Nanobody edits against UPF0102 protein KHX55_00645

The target is UPF0102 protein KHX55_00645 from Pseudomonadota, and the binder is a nanobody; residues are numbered sequentially along each chain shown.

Target sequence: MNNYHAGHFAEKIARWFLFFKGYRLIAQNYITGRGTNAGEVDLIVCRGKTLVFVEVKKRSSPERAAYAVLPAQQRRIRRAAEVFLAKHPQFKDYNIRFDAFLVCFPCRFLHLISVF
Starting binder sequence: QVKLEESGGGLVQAGRSLRLSCAASEHTFSIIGMGWFRQAPGKERESVAVIRVSDGRTSYADSVKGRFTISRDNAKKTLYLQMNSLKPEDTAVYYCAAADRYGDGYISWGQGTQVTVSS

Structures and binding effects on this page are all inferred by computation; none has been observed in an experiment.

1. The binder with Ala99 to Phe is predicted to be a stronger hit than the starting design, and it becomes the current lead. Residue 99 sits in CDR3, facing the target's helices. Ala99 makes small contacts with target Phe17 and Phe20; Phe99 keeps both and reaches Ile13 and Trp16 as well. Nearby, binder Ser59 gains contact with Trp16, while binder Asp104 loses its salt bridge with target Arg108. The likely reason for the gain is that a large aromatic side chain suits this greasy, ring-rich patch better than a methyl group.

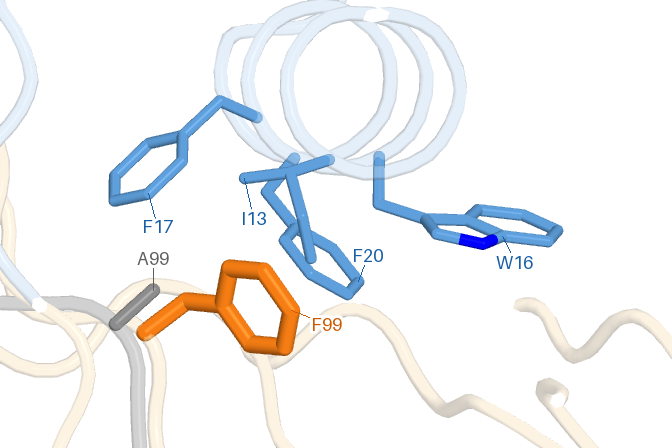
Close-up of Ala99 to Phe, with the old side chain in gray, the new one in orange and target residues Ile13, Trp16, Phe17 and Phe20 in blue. Throughout, dashed lines are the polar contacts of just the one model drawn; some don't hold up in repeat predictions, and the text doesn't count them.

2. Arg52 to Trp, within the binding region of the binder, is predicted to disfavor binding strongly, so the current lead stays. Residue 52 is in CDR2. Arg52 lies against target Phe19 and Phe20, and its side chain hydrogen-bonds to the backbone of Phe19. Trp52 keeps all of this in the model, so its own contacts do not explain the drop. The neighbors do change: binder Arg57, Ser59 and Phe99 lose contacts with Phe19, Trp16 and Ile13 respectively. Crowding by the bulky ring is a possible cause.

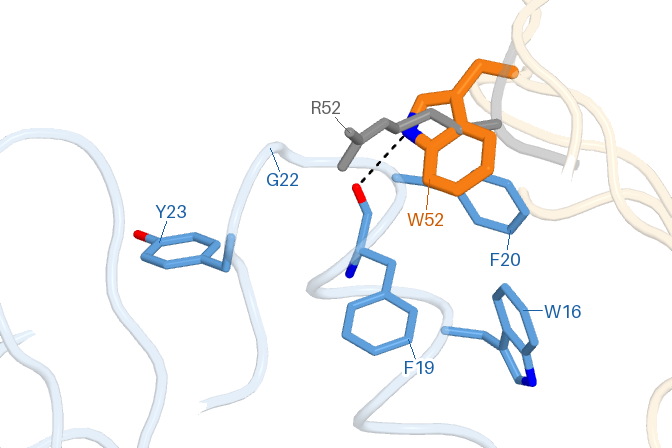
Close-up of Arg52 to Trp, with target residues Trp16, Phe19, Phe20, Gly22 and Tyr23.

3. Against the target, the Ile51 to Leu variant is predicted to perform on par with the current lead, which is kept. Residue 51 is in CDR2, next to the contact surface rather than in it: Ile51 only grazes target Phe20, and Leu51 does the same. The two side chains are similar in size and equally nonpolar, which probably accounts for the flat result.

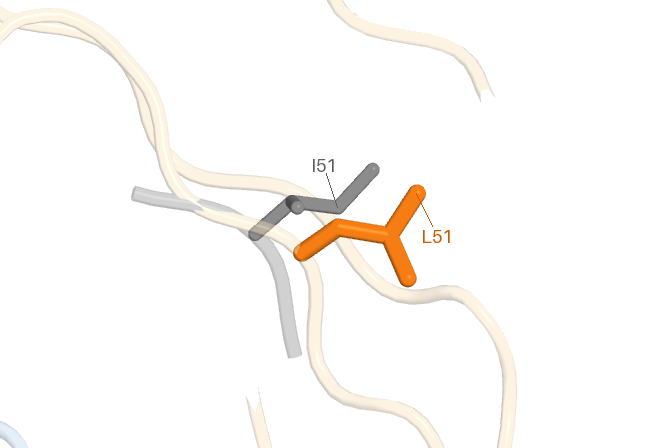
Close-up of Ile51 to Leu, where no target residue is close enough to be drawn.

4. Adding Ile107 to Ala to the binder should, by prediction, make binding no different, and the current lead stays. Residue 107 is in CDR3, beside a target strand. Ile107 touches target Ile13 and Phe109, and its backbone hydrogen-bonds with the backbone of Cys107. Ala107 keeps the backbone bond and the Phe109 contact but loses Ile13, and binder Phe99 lets go of Trp16. The backbone bond does not depend on the side chain, which may help the smaller residue hold its place.

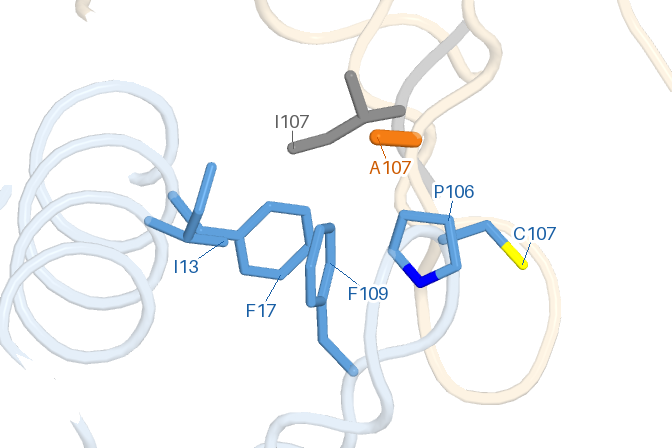
Close-up of Ile107 to Ala, with target residues Ile13, Phe17, Pro106, Cys107 and Phe109.

5. Phe99 to Leu weakens predicted binding by a large margin, so the current lead stays. In the lead, Phe99 touches target Ile13, Trp16, Phe17 and Phe20. With Leu99 the model no longer settles on a placement it trusts, so there are no new contacts to compare. Leu is greasy too, so nonpolar character alone does not seem to be enough here; the loss of the aromatic ring is the likelier issue.

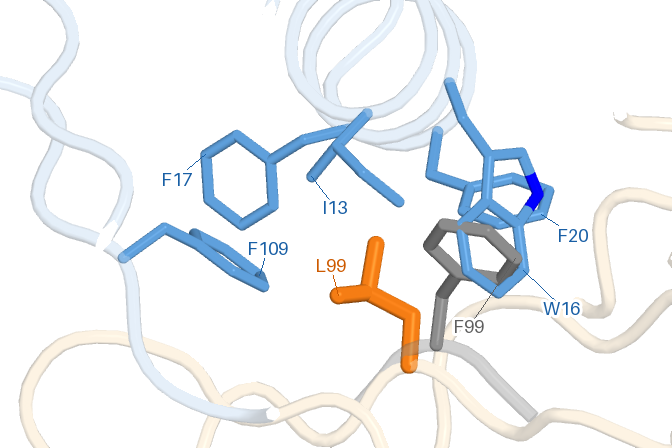
Close-up of Phe99 to Leu, with target residues Ile13, Trp16, Phe17, Phe20 and Phe109.

6. The binder with Asp104 to Trp is predicted to be a comparable hit to the current lead, which is not replaced. Residue 104 is in CDR3, near the target's edge strand. In the lead, Asp104 has only a contact with target Leu110. Trp104 keeps that and adds Pro62 and Phe109, while binder Val50 gains Phe19 and binder Phe99 loses Phe17. The extra surface brings no predicted benefit, perhaps because the loss at Phe99 offsets it.

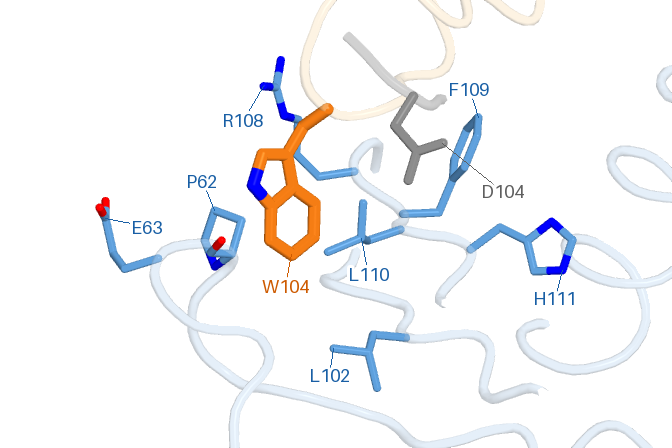
Close-up of Asp104 to Trp, with target residues Pro62, Glu63, Leu102, Arg108, Phe109, Leu110 and His111.

7. Asp104 to Asn together with Tyr106 to Phe, both in CDR3, is predicted to have a neutral influence on binding, and the current lead stays. Asn104 keeps the contact with target Leu110 that Asp104 has. Tyr106 lies against target Cys107 and Arg108; Phe106 keeps only Arg108. Neither the negative charge nor the tyrosine hydroxyl looks essential, although with both edits made at once, opposing effects could cancel.

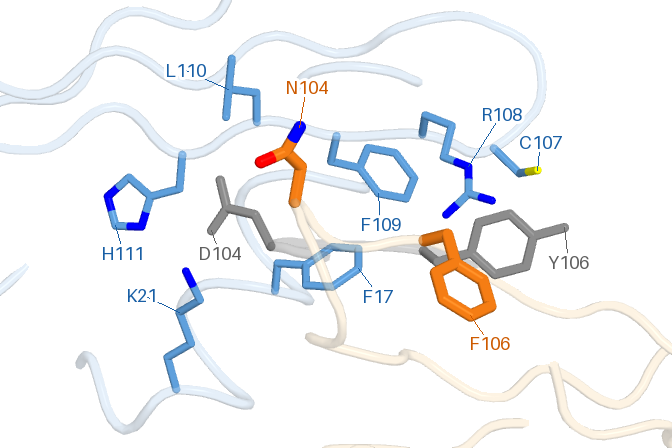
Close-up of Asp104 to Asn and Tyr106 to Phe, with target residues Phe17, Lys21, Cys107, Arg108, Phe109, Leu110 and His111.

8. Against the target, the Phe99 to Asn variant is predicted to perform far worse than the current lead, which is kept. Phe99 again starts from its contacts with target Ile13, Trp16, Phe17 and Phe20, and with Asn99 the model finds no placement it can stand behind. Asn is smaller and polar, and it has no ring to offer these nonpolar neighbors, which plausibly explains the loss.

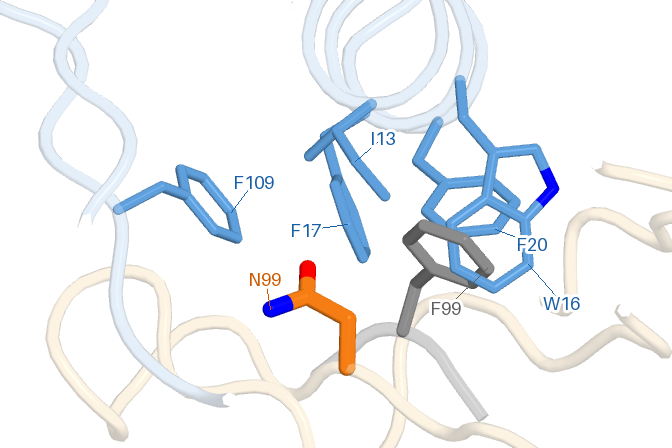
Close-up of Phe99 to Asn, with target residues Ile13, Trp16, Phe17, Phe20 and Phe109.

9. Adding Gly33 to Val to the binder should, by prediction, make binding much weaker, so the current lead stays. Residue 33 is in CDR1, where Gly33 just brushes target Phe20. With Val33 the modelled complex loses its reliable placement. Gly has no side chain, so a likely reading is that there is little room here for a branched one.

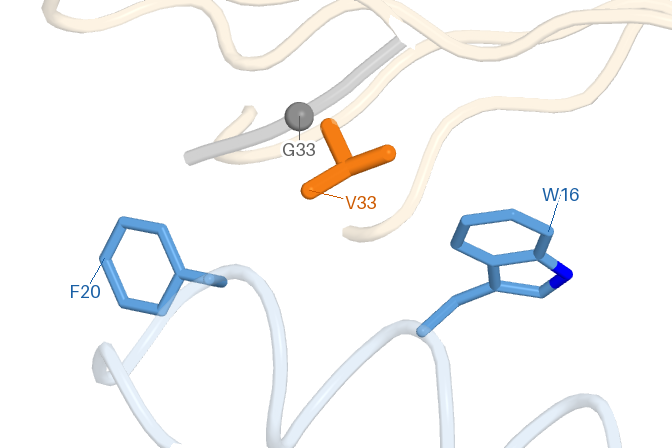
Close-up of Gly33 to Val, with target residues Trp16 and Phe20.

10. Ile51 to Val has no effect on predicted binding, and the current lead stays. In CDR2, Val51 has the same marginal contact with target Phe20 as Ile51. Val is slightly smaller but just as nonpolar, so the position appears to tolerate modest changes in the size of a greasy side chain.

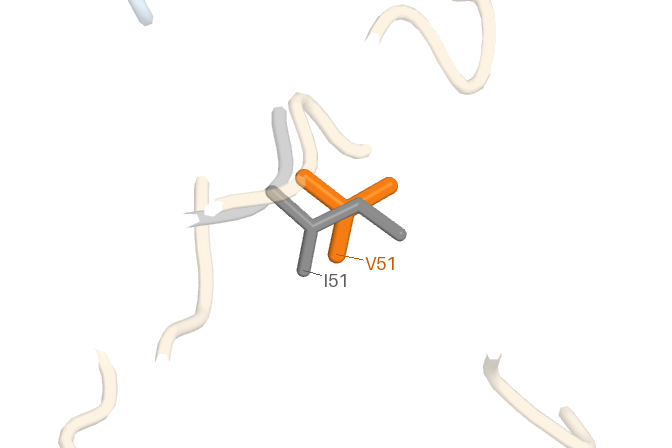
Close-up of Ile51 to Val, where no target residue is close enough to be drawn.

11. The binder with Gly105 to Ile is predicted to be a weaker hit than the current lead, which is kept. Residue 105 is in CDR3, where the backbone of Gly105 hydrogen-bonds with the backbone of target Phe109. Ile105 preserves that bond and adds side-chain contacts with Phe17 and Phe109, so the contacts do not explain the decline. A strain cost from placing a bulky side chain where there was none is possible.

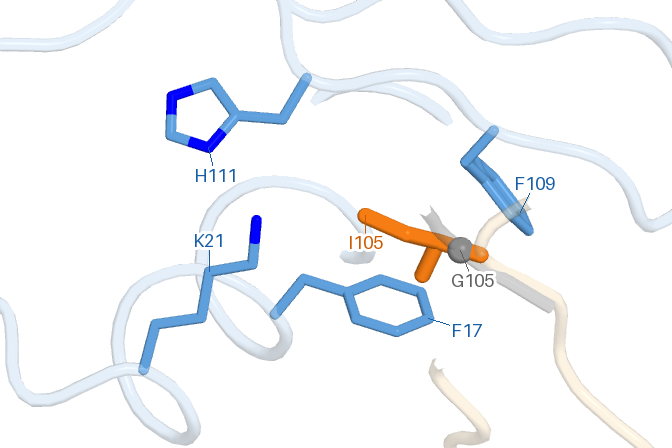
Close-up of Gly105 to Ile, with target residues Phe17, Lys21, Phe109 and His111.

12. Met34 to Tyr, in CDR1, is predicted to have a neutral influence on binding, and the current lead stays. Met34 sits behind the contact surface and hardly meets target Phe20; the same is true of Tyr34. The one change elsewhere is that binder Phe99 loses its contact with Ile13. With so little direct contact, this residue probably has little direct say in binding.

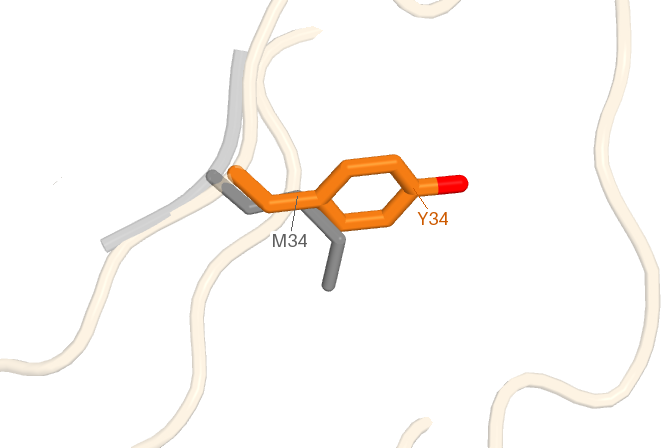
Close-up of Met34 to Tyr, where no target residue is close enough to be drawn.

13. Against the target, the variant with Arg52 to Met and Arg57 to Ile, both in CDR2, is predicted to perform far worse than the current lead, which is kept. Arg52 contacts target Phe19 and Phe20 and hydrogen-bonds through its side chain to the Phe19 backbone, while Arg57 also lies against Phe19. After the edits, no trustworthy placement remains. Neither Met nor Ile can replace a side-chain hydrogen bond, which may matter, but the pair does not show which edit does the damage.

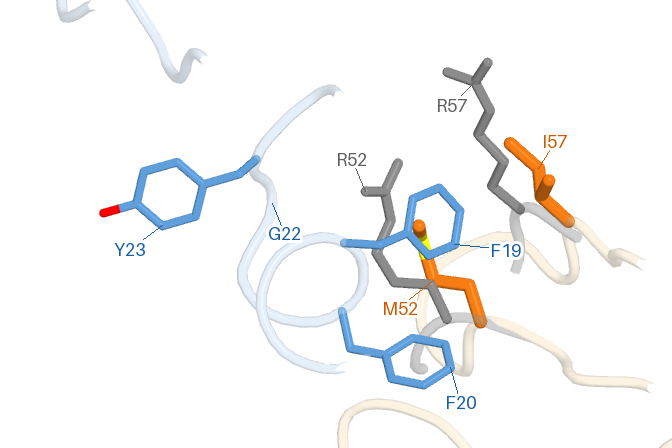
Close-up of Arg52 to Met and Arg57 to Ile, with target residues Phe19, Phe20, Gly22 and Tyr23.

14. Adding Gly33 to Pro to the binder should, by prediction, make binding much weaker, so the current lead stays. Gly33 in CDR1 has only its slight touch on target Phe20, and with Pro33 the model again loses a dependable placement. Pro is both bulkier and more rigid than Gly, and either property could disturb the loop.

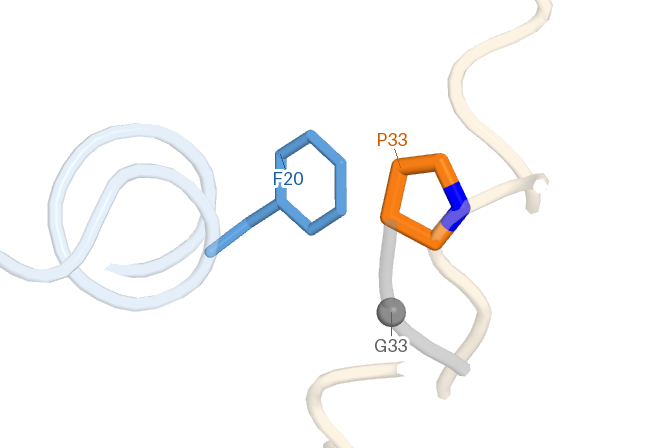
Close-up of Gly33 to Pro, with target residue Phe20.

15. Arg52 to Ser has no effect on predicted binding, and the current lead stays. Ser52 gives up the hydrogen bond to the Phe19 backbone and the contact with Phe19, keeping only a faint touch on Phe20. Its neighbors fill in: the side chain of binder Arg57 now hydrogen-bonds to the Phe19 backbone, and binder Val50 reaches Phe19. That takeover probably explains why the loss costs nothing.

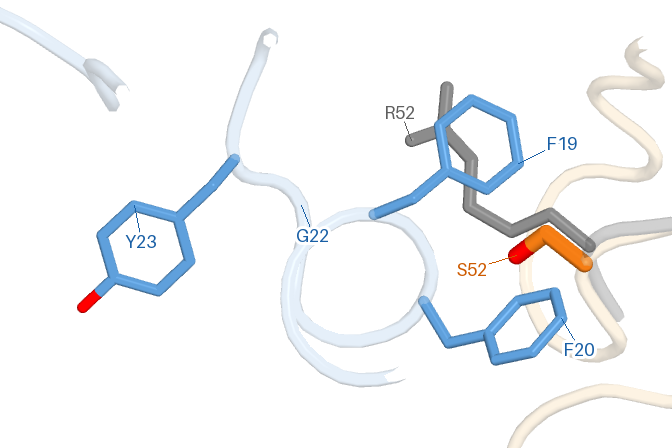
Close-up of Arg52 to Ser, with target residues Phe19, Phe20, Gly22 and Tyr23.

16. The binder with Val50 to Pro is predicted to be a stronger hit than the current lead, and it takes over as the lead. Residue 50 is in CDR2, facing the target's helices. Val50 touches target Trp16 and Phe20; Pro50 keeps both and adds Phe19. Binder Ser47 also gains a hydrogen bond to Trp16, Ile107 gains Cys107 and Trp109 gains Ile13, while Arg57 loses Phe19 and Ser59 loses Trp16. A compact, nonpolar ring appears to suit these aromatic neighbors.

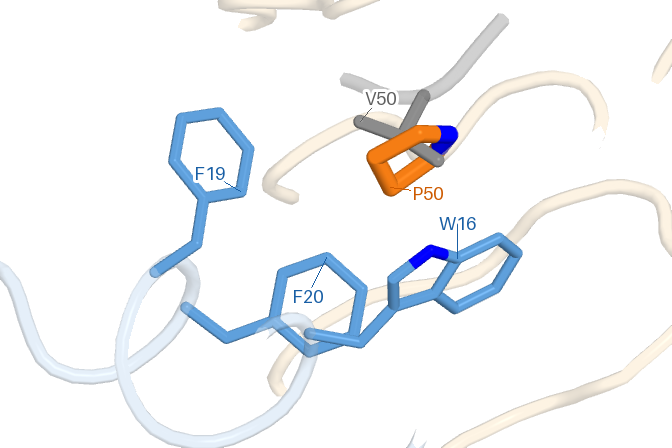
Close-up of Val50 to Pro, with target residues Trp16, Phe19 and Phe20.

17. Arg52 to Ala in CDR2 together with Arg101 to Ile in CDR3 is predicted to favor binding, and this variant becomes the current lead. Ala52 keeps contact with target Phe20 but drops Phe19 and the hydrogen bond to its backbone; the side chain of binder Arg57 now makes that bond and touches Phe19. Arg101 sits near target Lys21, a like charge, whereas Ile101 only skims Phe17 and Phe109. Binder Phe37 gains Lys12, and Asp104 loses Leu110. Removing the repulsion may help, but the edits were not separated in this background.

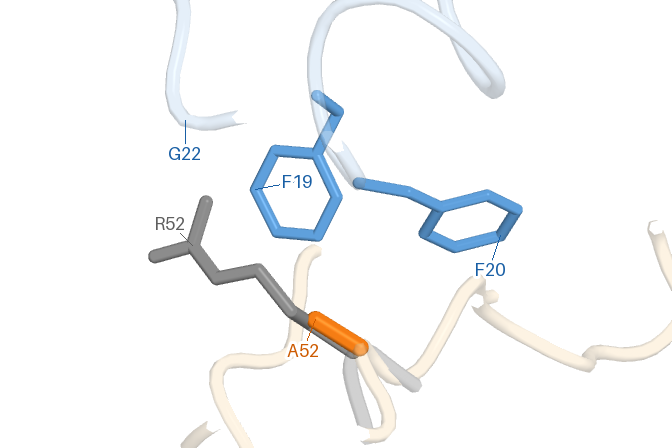
Close-up of Arg52 to Ala, one of the two edits in this variant, with target residues Phe19, Phe20 and Gly22.

18. Against the target, the Ile51 to Asn variant is predicted to perform far worse than the current lead, which is kept. Asn51 grazes target Phe20 just as Ile51 does, so the contacts do not explain the drop. Since Leu and Val were both tolerated here in an earlier lead, the polar side chain is the likely problem, perhaps through the binder's own packing.

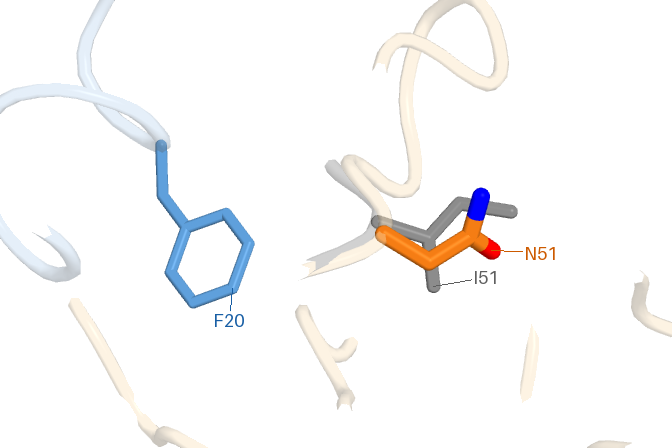
Close-up of Ile51 to Asn, with target residue Phe20.

The best design overall carries Val50 to Pro, Arg52 to Ala, Ala99 to Phe and Arg101 to Ile, and is predicted to bind far better than the starting design.

Final binder sequence: QVKLEESGGGLVQAGRSLRLSCAASEHTFSIIGMGWFRQAPGKERESVAPIAVSDGRTSYADSVKGRFTISRDNAKKTLYLQMNSLKPEDTAVYYCAAFDIYGDGYISWGQGTQVTVSS

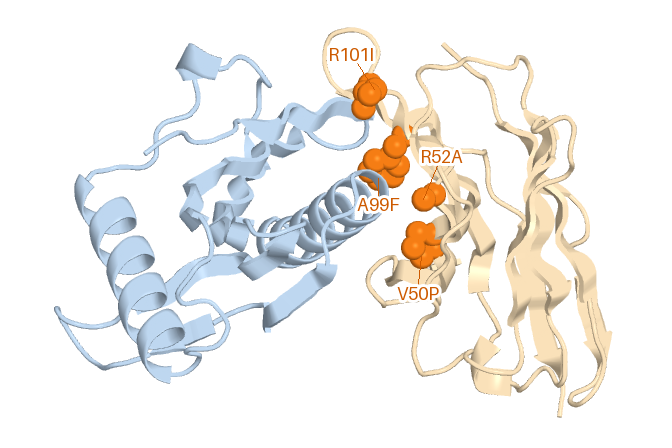
The whole final complex, with the target in pale blue, the binder in pale orange and the side chains that differ from the start as orange spheres.

What this target wants from a binder

The predictions favor a binder that covers the target's aromatic helical patch, Trp16, Phe17, Phe19 and Phe20, with nonpolar side chains. Position 99 carries much of this: Phe is favored over Ala, and Leu and Asn both fare badly. Position 50 favors Pro over Val.

Beside the patch, the predictions favor keeping a side-chain hydrogen bond to the Phe19 backbone. Either Arg52 or Arg57 can supply it, so Ser is tolerated at 52, and Ala appears in the best design. Trp at 52 is disfavored, as is losing both arginines together.

Along the target strand, the backbones of binder residues 105 and 107 pair with Phe109 and Cys107. Gly is preferred over Ile at 105, while 107 tolerates Ala. Position 104 needs no negative charge in these models. Near Lys21, avoiding a positive charge at 101 looks sensible, though that edit was only tried alongside another.

Some positions matter with hardly any contact. The predictions favor leaving Gly33 alone, since Val and Pro both fail there, and keeping 51 nonpolar.